Substitutions in a nanobody designed against a DinB family protein

The target was a DinB family protein from Paenibacillaceae, possibly a single domain of it: MDEIYFLRHYLSSLRYRCSKAILNAPSNYPNYELGNGVRTPIEILAHMSDVIRYAQSVFDNQVQLKKESGNWNDEVQTFFNELHNLDNLMKSNGIPNKDRIIEKLIQGPLSDAMTHVGQLSMIRRMAGDSIPGENFFIAEVKVE

The starting nanobody, numbered sequentially along the chain, was: EVQLVESGGGLVQAGGSLRLSCVASGITLEDSFMAWYRQPPGNERDWVATILRERTDYADSVKGRFTVSRDNAKNTLYLQMNSLEPEDTATYYCWDEFNRIWGQGTLVTVSS

The predicted pose of the binder on its target:
Amino acid sequence: MDEIYFLRHYLSSLRYRCSKAILNAPSNYPNYELGNGVRTPIEILAHMSDVIRYAQSVFDNQVQLKKESGNWNDEVQTFFNELHNLDNLMKSNGIPNKDRIIEKLIQGPLSDAMTHVGQLSMIRRMAGDSIPGENFFIAEVKVE
Amino acid sequence: EVQLVESGGGLVQAGGSLRLSCVASGITLEDSFMAWYRQPPGNERDWVATILRERTDYADSVKGRFTVSRDNAKNTLYLQMNSLEPEDTATYYCWDEFNRIWGQGTLVTVSS
């Protein structure tokens, strides 16, 4: 059992939970404003893509940093594509043999993205369309 | 219940073309976030392409050769594969990203 497998399983968990948070989102959700400097769902998702691209840069210094802003469907598709790209880099390049790089990936960009999934779920409820609760411990999440 | 049924696989010569179909029931593809994956013999599944509304994205290995499209009236997803190479040999699956449902797969064999 290697460290790449566990990181890739974490990516699969991130995909799974993000999918649940945004599935069937109503039209008022992507631009729902809470105020007080809180990002809207579309801004949160765009930020999550930036965070995943930062994680990609650990494996490949040629990662494209600039992305065009788009509508909600564009940002959804971009985020999932960035997860696919990160998974592919982990498979093909392996993790650099540097001090605590696995811990830094987990504590930094991967956890950042996961906390933002929680924000997406919270805003769903505040926009009037909460998602059902789930016991993720028993969810069937696999490296895809 | 959501079901995805792929078809159109078969044996094709290198340089040839093939179109795969994925017929969906229990969902409306127009509103769905769909993907194609492939699994080469003895390997993991690899992402090939996604479609959501009008936007398609492709893996680098297939860009310019493969095209995803959707026929909403038939509730069918297509993968047009051109300029096929032996490394495109795989079982191809359609995938519903949000409902997390795989089809049964269809085998594509590209011979030299």

Nothing was tested at the bench, and all structures and changes in binding described here are a model's predictions.

Round 1 made the substitution R100K in CDR3, and computed binding went down. Arg100 had rested against the target's Tyr16 and formed a salt bridge with its Glu144, whereas the lysine variant could not be placed reliably. Lysine keeps the charge but lacks arginine's flat guanidinium group, which may have suited the aromatic neighbour.

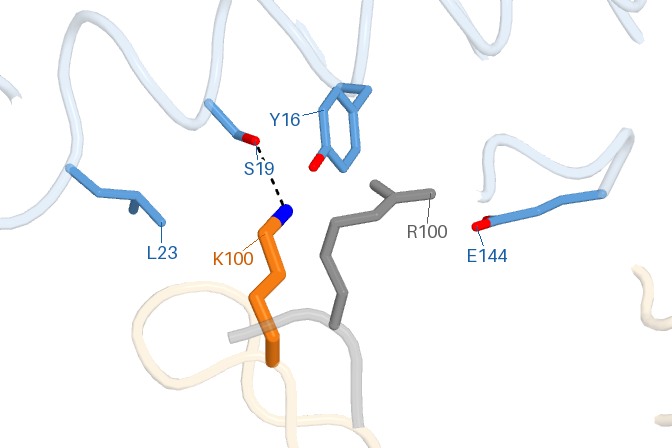
R100K with target residues Tyr16, Ser19, Leu23 and Glu144, showing the old side chain in gray, the new one in orange and the target's residues in blue. Here and below, any dashes link polar atoms that lie close in one sampled model; the text follows the consensus of the predictions, so the two can differ.

In round 2, L52T in CDR2 lowered computed binding. Leu52 had lain against Asn73 and Val76 of the target, and with threonine the binding position became uncertain. A shorter, more polar side chain probably covered that patch less well.

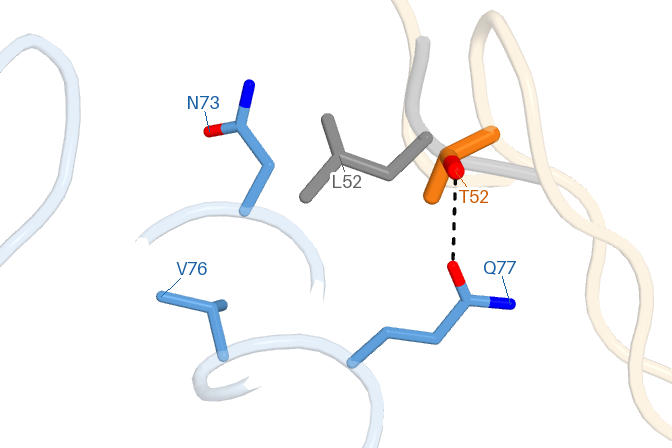
L52T beside the target's Asn73, Val76 and Gln77.

Round 3 tried R55M, also in CDR2, and computed binding fell. Arg55 had made a salt bridge with the target's Asp74 and hydrogen bonds to that residue's backbone and to Thr78. It also lay against the target's Gln77, to which its own backbone was hydrogen bonded. The variant had no dependable pose, plausibly because methionine offers length without charge or side-chain hydrogen-bond donors.

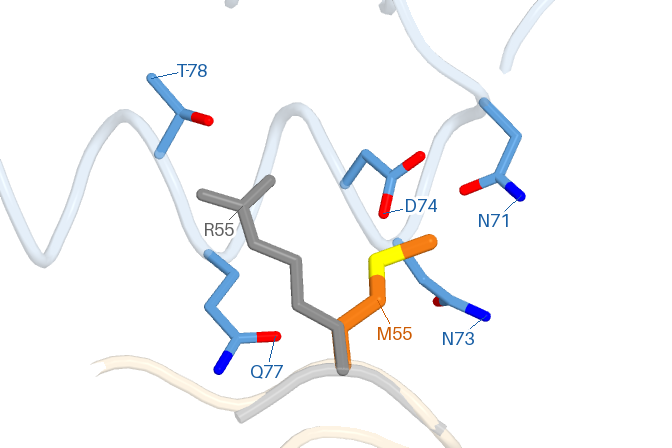
R55M laid onto the parent's pose, with target residues Asn71, Asn73, Asp74, Gln77 and Thr78.

With R55Y in round 4, computed binding dropped, and the model could not settle on a complex. Tyrosine can donate a hydrogen bond, but its rigid, neutral ring seems a poor replacement for a flexible cation around the target's Asp74 and Thr78.

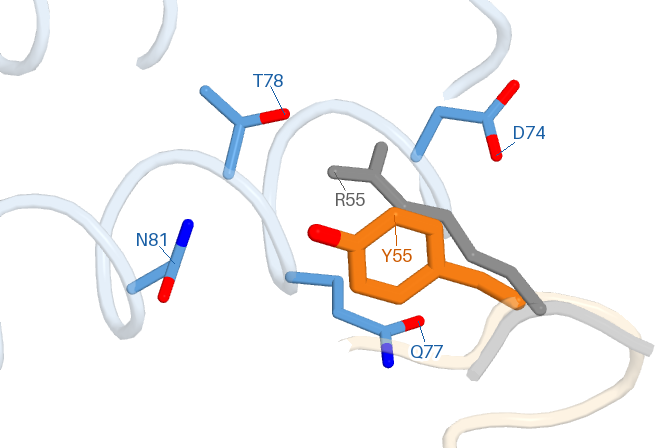
R55Y laid onto the parent's pose, with target residues Asp74, Gln77, Thr78 and Asn81.

Round 5 tested L52I, which sent computed binding down and left the pose in doubt. Isoleucine is as hydrophobic as leucine but, like threonine, branches next to the backbone. This suggested that the fit against the target's Asn73 and Val76 depended on leucine's shape.

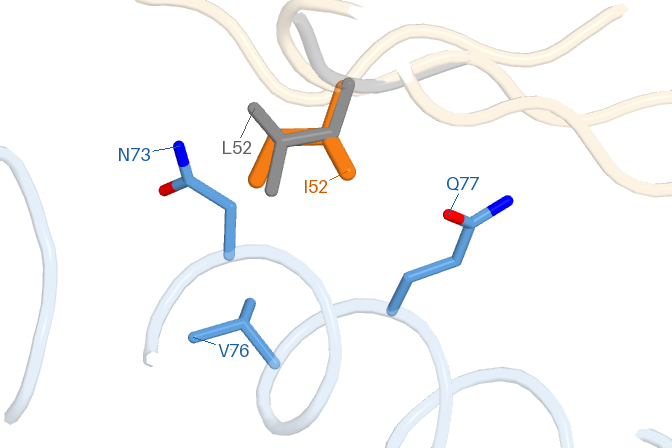
L52I beside the target's Asn73, Val76 and Gln77.

The substitution in round 6 was R53I in CDR2, and computed binding declined. Arg53 had only leaned on the target's Asn73, yet its replacement gave no trustworthy complex. A hydrocarbon side chain may have been a poor neighbour for that polar amide.

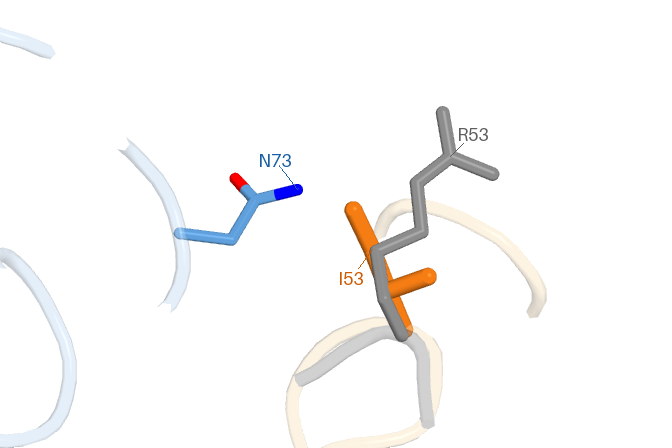
R53I laid onto the parent's pose, with the target's Asn73.

Round 7 introduced E97Q in CDR3, and computed binding went down. Glu97 had formed a salt bridge with the target's Arg15 while lying against its Phe80. The variant could not be positioned with confidence. Because glutamine is nearly the same size, the missing negative charge was the likely cause.

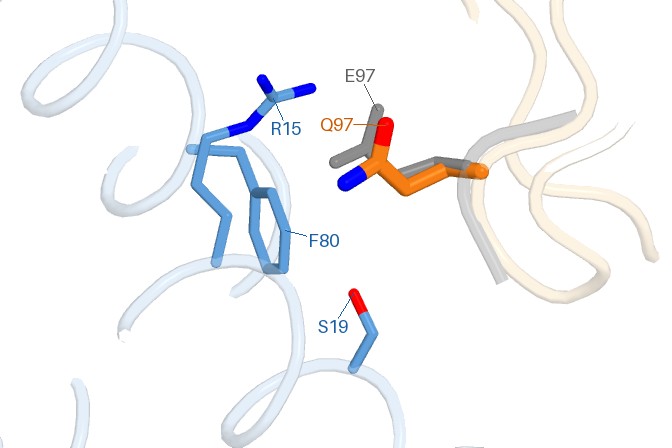
E97Q laid onto the parent's pose, with target residues Arg15, Ser19 and Phe80.

Round 8 combined R55M with E97Y, and computed binding fell. The pair removed the charges that had met the target's Asp74 and Arg15, and no reliable pose emerged. R55M had already been unfavorable alone, so the tyrosine's own effect could not be judged. The starting design remained the parent sequence.

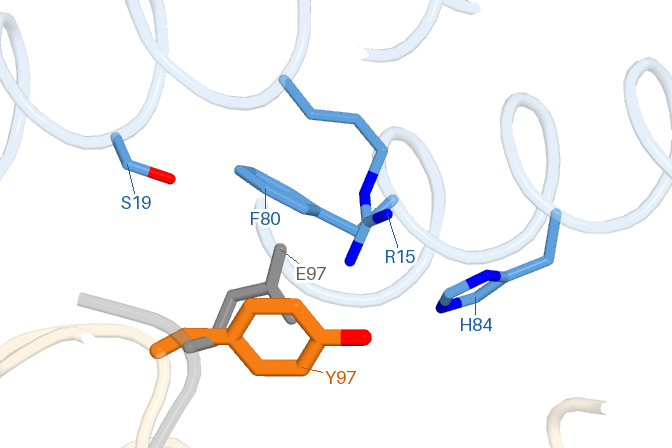
E97Y laid onto the parent's pose, with target residues Arg15, Ser19, Phe80 and His84.

In round 9, T50N in CDR2 raised computed binding sharply. Thr50 had hydrogen bonded to the target's Gln77. Asn50 kept that bond, settled against Gln77 and added a hydrogen bond to the target's Asn81, while the nanobody's Asp57 stopped resting on Gln77. Asparagine reaches farther and can both donate and accept, which probably let it link the two target amides. This variant became the parent sequence.

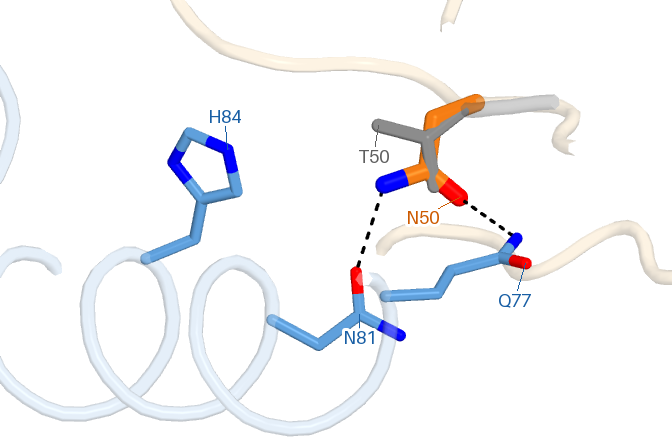
T50N with the target's Gln77, Asn81 and His84.

Round 10 paired F33I in CDR1 with L52V in CDR2, and computed binding went far down. Phe33 had covered the target's Val76, Gln77 and Phe80, next to Leu52 on the target's Asn73 and Val76. Shrinking both side chains may have hollowed out this hydrophobic contact, but the pose was uncertain and neither substitution could be singled out.

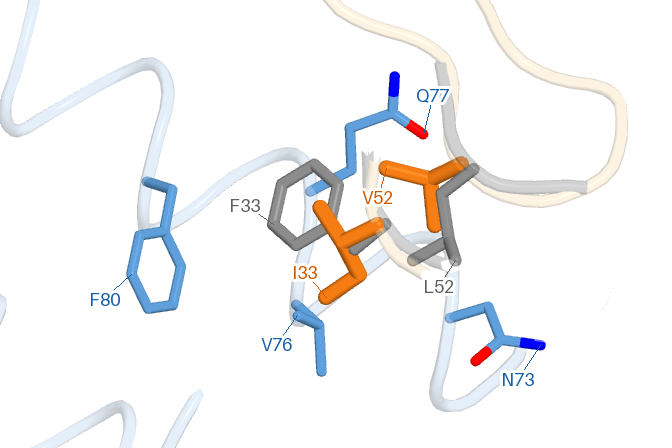
F33I and L52V laid onto the parent's pose, with target residues Asn73, Val76, Gln77 and Phe80.

R53Y, in round 11, brought a large fall in computed binding. Tyr53 lay against the target's Asn73 just as arginine had, and the nanobody's Asp57 regained its close fit with the target's Gln77. These contacts did not account for the loss.

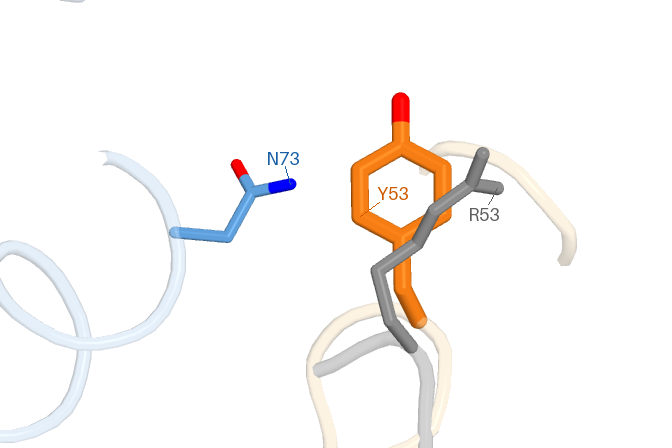
R53Y next to the target's Asn73.

Round 12 tried R100F, and computed binding stayed about level. In this parent, Arg100 touched the target's Tyr16 but sat near the like charge of its Arg15, without the earlier salt bridge to Glu144. Phe100 removed that charge pairing and lay against the target's Tyr16 and Ser19, while the nanobody's Trp47 lost contact with the target's Asn81. A flat group apparently served here with or without a charge. The substitution was not kept.

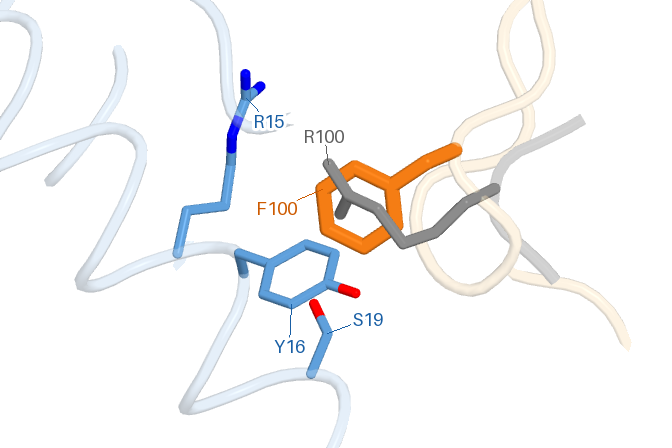
R100F with the target's Arg15, Tyr16 and Ser19.

Round 13 repeated R53I, now in the parent sequence carrying Asn50, and computed binding dropped steeply. Arginine's contact with the target's Asn73 again gave way to an uncertain pose, so the improvement at position 50 had not made isoleucine acceptable.

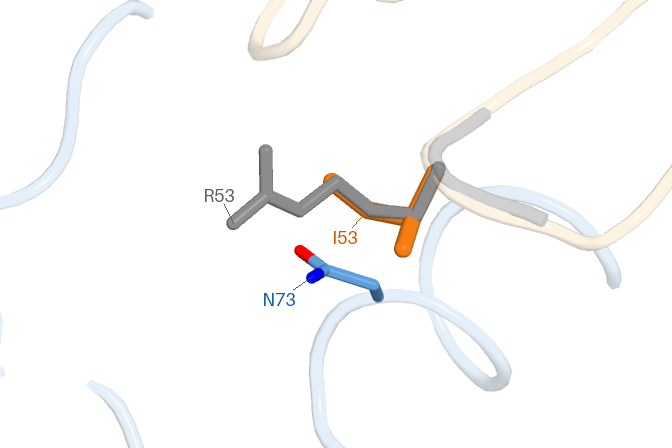
R53I next to the target's Asn73.

In round 14, F33Y took computed binding a long way down, and the model found no convincing placement. The only addition was a hydroxyl on the ring that had covered the target's Val76, Gln77 and Phe80. That largely nonpolar site may have lacked room or a partner for it.

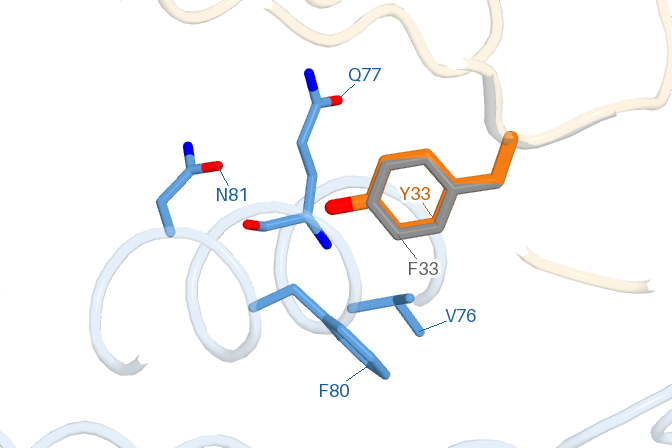
F33Y laid onto the parent's pose, with target residues Val76, Gln77, Phe80 and Asn81.

Round 15 made the substitution D57A in CDR2, and computed binding went up. In the parent, Asp57 had hydrogen bonded to the target's Gln77 and Asn81 and pressed against the latter, whereas Ala57 only grazed them. The nanobody's Arg55 gained a salt bridge with the target's Glu68, although Trp47 and Asn50 lost their close fit with the target's Asn81 and Gln77, respectively. Holding a charge against neutral amides may have cost more than the hydrogen bonds repaid, or its removal may have freed Arg55. Ala57 was carried forward.

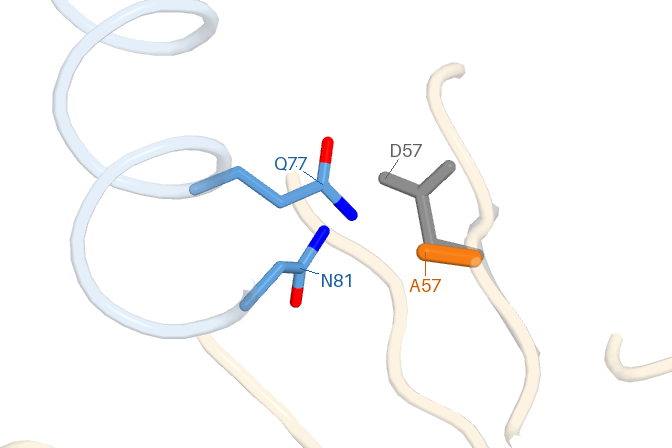
D57A with the target's Gln77 and Asn81.

With R53D in round 16, computed binding rose. Asp53 stayed against the target's Asn73 and added a hydrogen bond that arginine had not made. A short carboxylate can accept a bond from that amide at close range, which isoleucine cannot do and tyrosine's distant hydroxyl was perhaps badly placed to do. Asp53 joined the parent sequence.

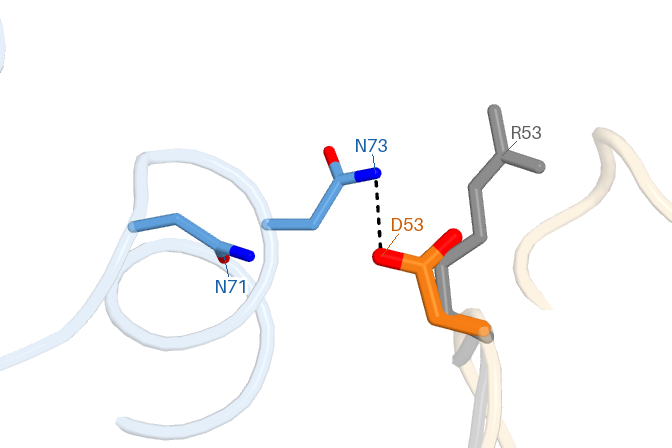
R53D with the target's Asn71 and Asn73.

Round 17 tested R100V, and computed binding went down markedly. Valine removed the like charge near the target's Arg15 but scarcely reached its Tyr16. The nanobody's Tyr37 lost its hydrogen bond to the target's Arg15, and its Arg45 lost a salt bridge with the target's Glu144. New contacts from Glu97 to the target's His84 and from Phe98 to the target's Phe80 did not compensate. Taken with the lysine and phenylalanine results, this suggested that position 100 needed both reach and a flat face.

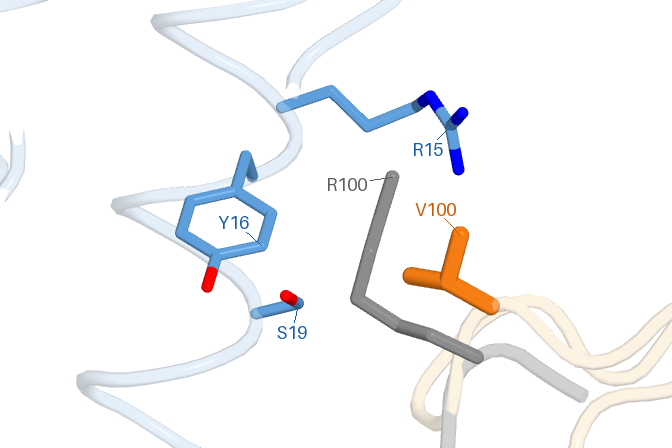
R100V with the target's Arg15, Tyr16 and Ser19.

Round 18 combined F98L and N99K in CDR3, and computed binding increased. Phe98 had touched the target's Ser19, Ile22, Leu23 and Val76, while Leu98 kept the first two and met Phe80 in place of the others. Asn99 had made no lasting contact, and Lys99 merely brushed the target's Leu23 and Asn24. The nanobody's Arg100 also came to rest against the target's Ser19. Leucine may have fitted this hydrophobic patch more comfortably, but the gain could not be assigned to either substitution alone. Both were kept.

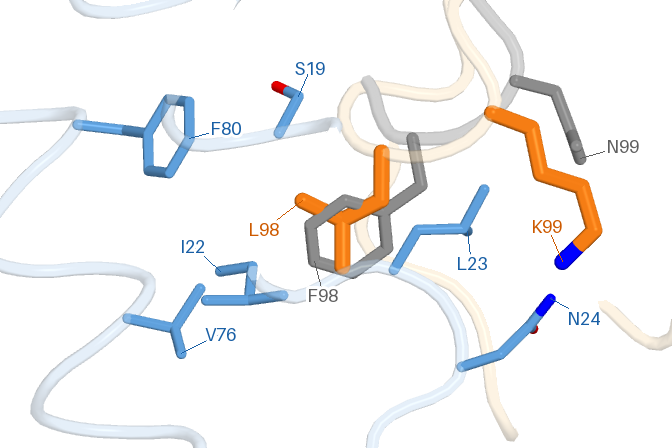
F98L and N99K with target residues Ser19, Ile22, Leu23, Asn24, Val76 and Phe80.

The best design overall carried T50N, R53D, D57A, F98L and N99K. Its computed binding was far above that of the starting nanobody, and its interface was predicted with confidence. Its sequence was: EVQLVESGGGLVQAGGSLRLSCVASGITLEDSFMAWYRQPPGNERDWVANILDERTAYADSVKGRFTVSRDNAKNTLYLQMNSLEPEDTATYYCWDELKRIWGQGTLVTVSS

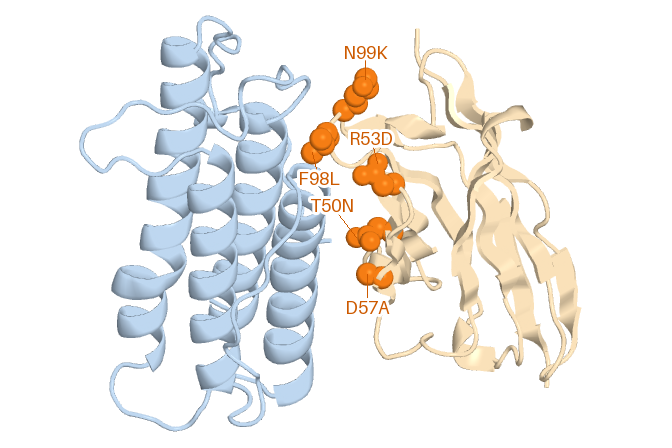
The whole final complex, with the target in pale blue, the nanobody in pale orange and the side chains that differ from the start as orange spheres.

For this target, the predictions favored a closely fitted hydrophobic centre, with the nanobody's Phe33 and Leu52 over the target's Val76 and Gln77, and Phe33 also reaching Phe80. Leu98 extended that cover to the target's Ile22, though it was tested only alongside Lys99. Around the centre, they favored short polar side chains that matched the target's amides: Asn50 for Gln77 and Asn81, and Asp53 for Asn73, with a small, neutral residue at nanobody position 57.

The predictions also favored keeping Arg55 near the target's Glu68, Asp74 and Thr78, Glu97 opposite the target's Arg15, and a large, flat side chain at position 100 against the target's Tyr16. The nanobody's framework residues Tyr37, Glu44, Asp46, Trp47 and Trp102 met the target's Arg15, Arg8, Lys91, His84 and Glu144, respectively, but were never varied. The changes to avoid, on computed binding, were a hydroxyl on the ring at 33, branching next to the backbone at 52, isoleucine or tyrosine at 53, loss of charge at 55 or 97, and lysine or valine at 100.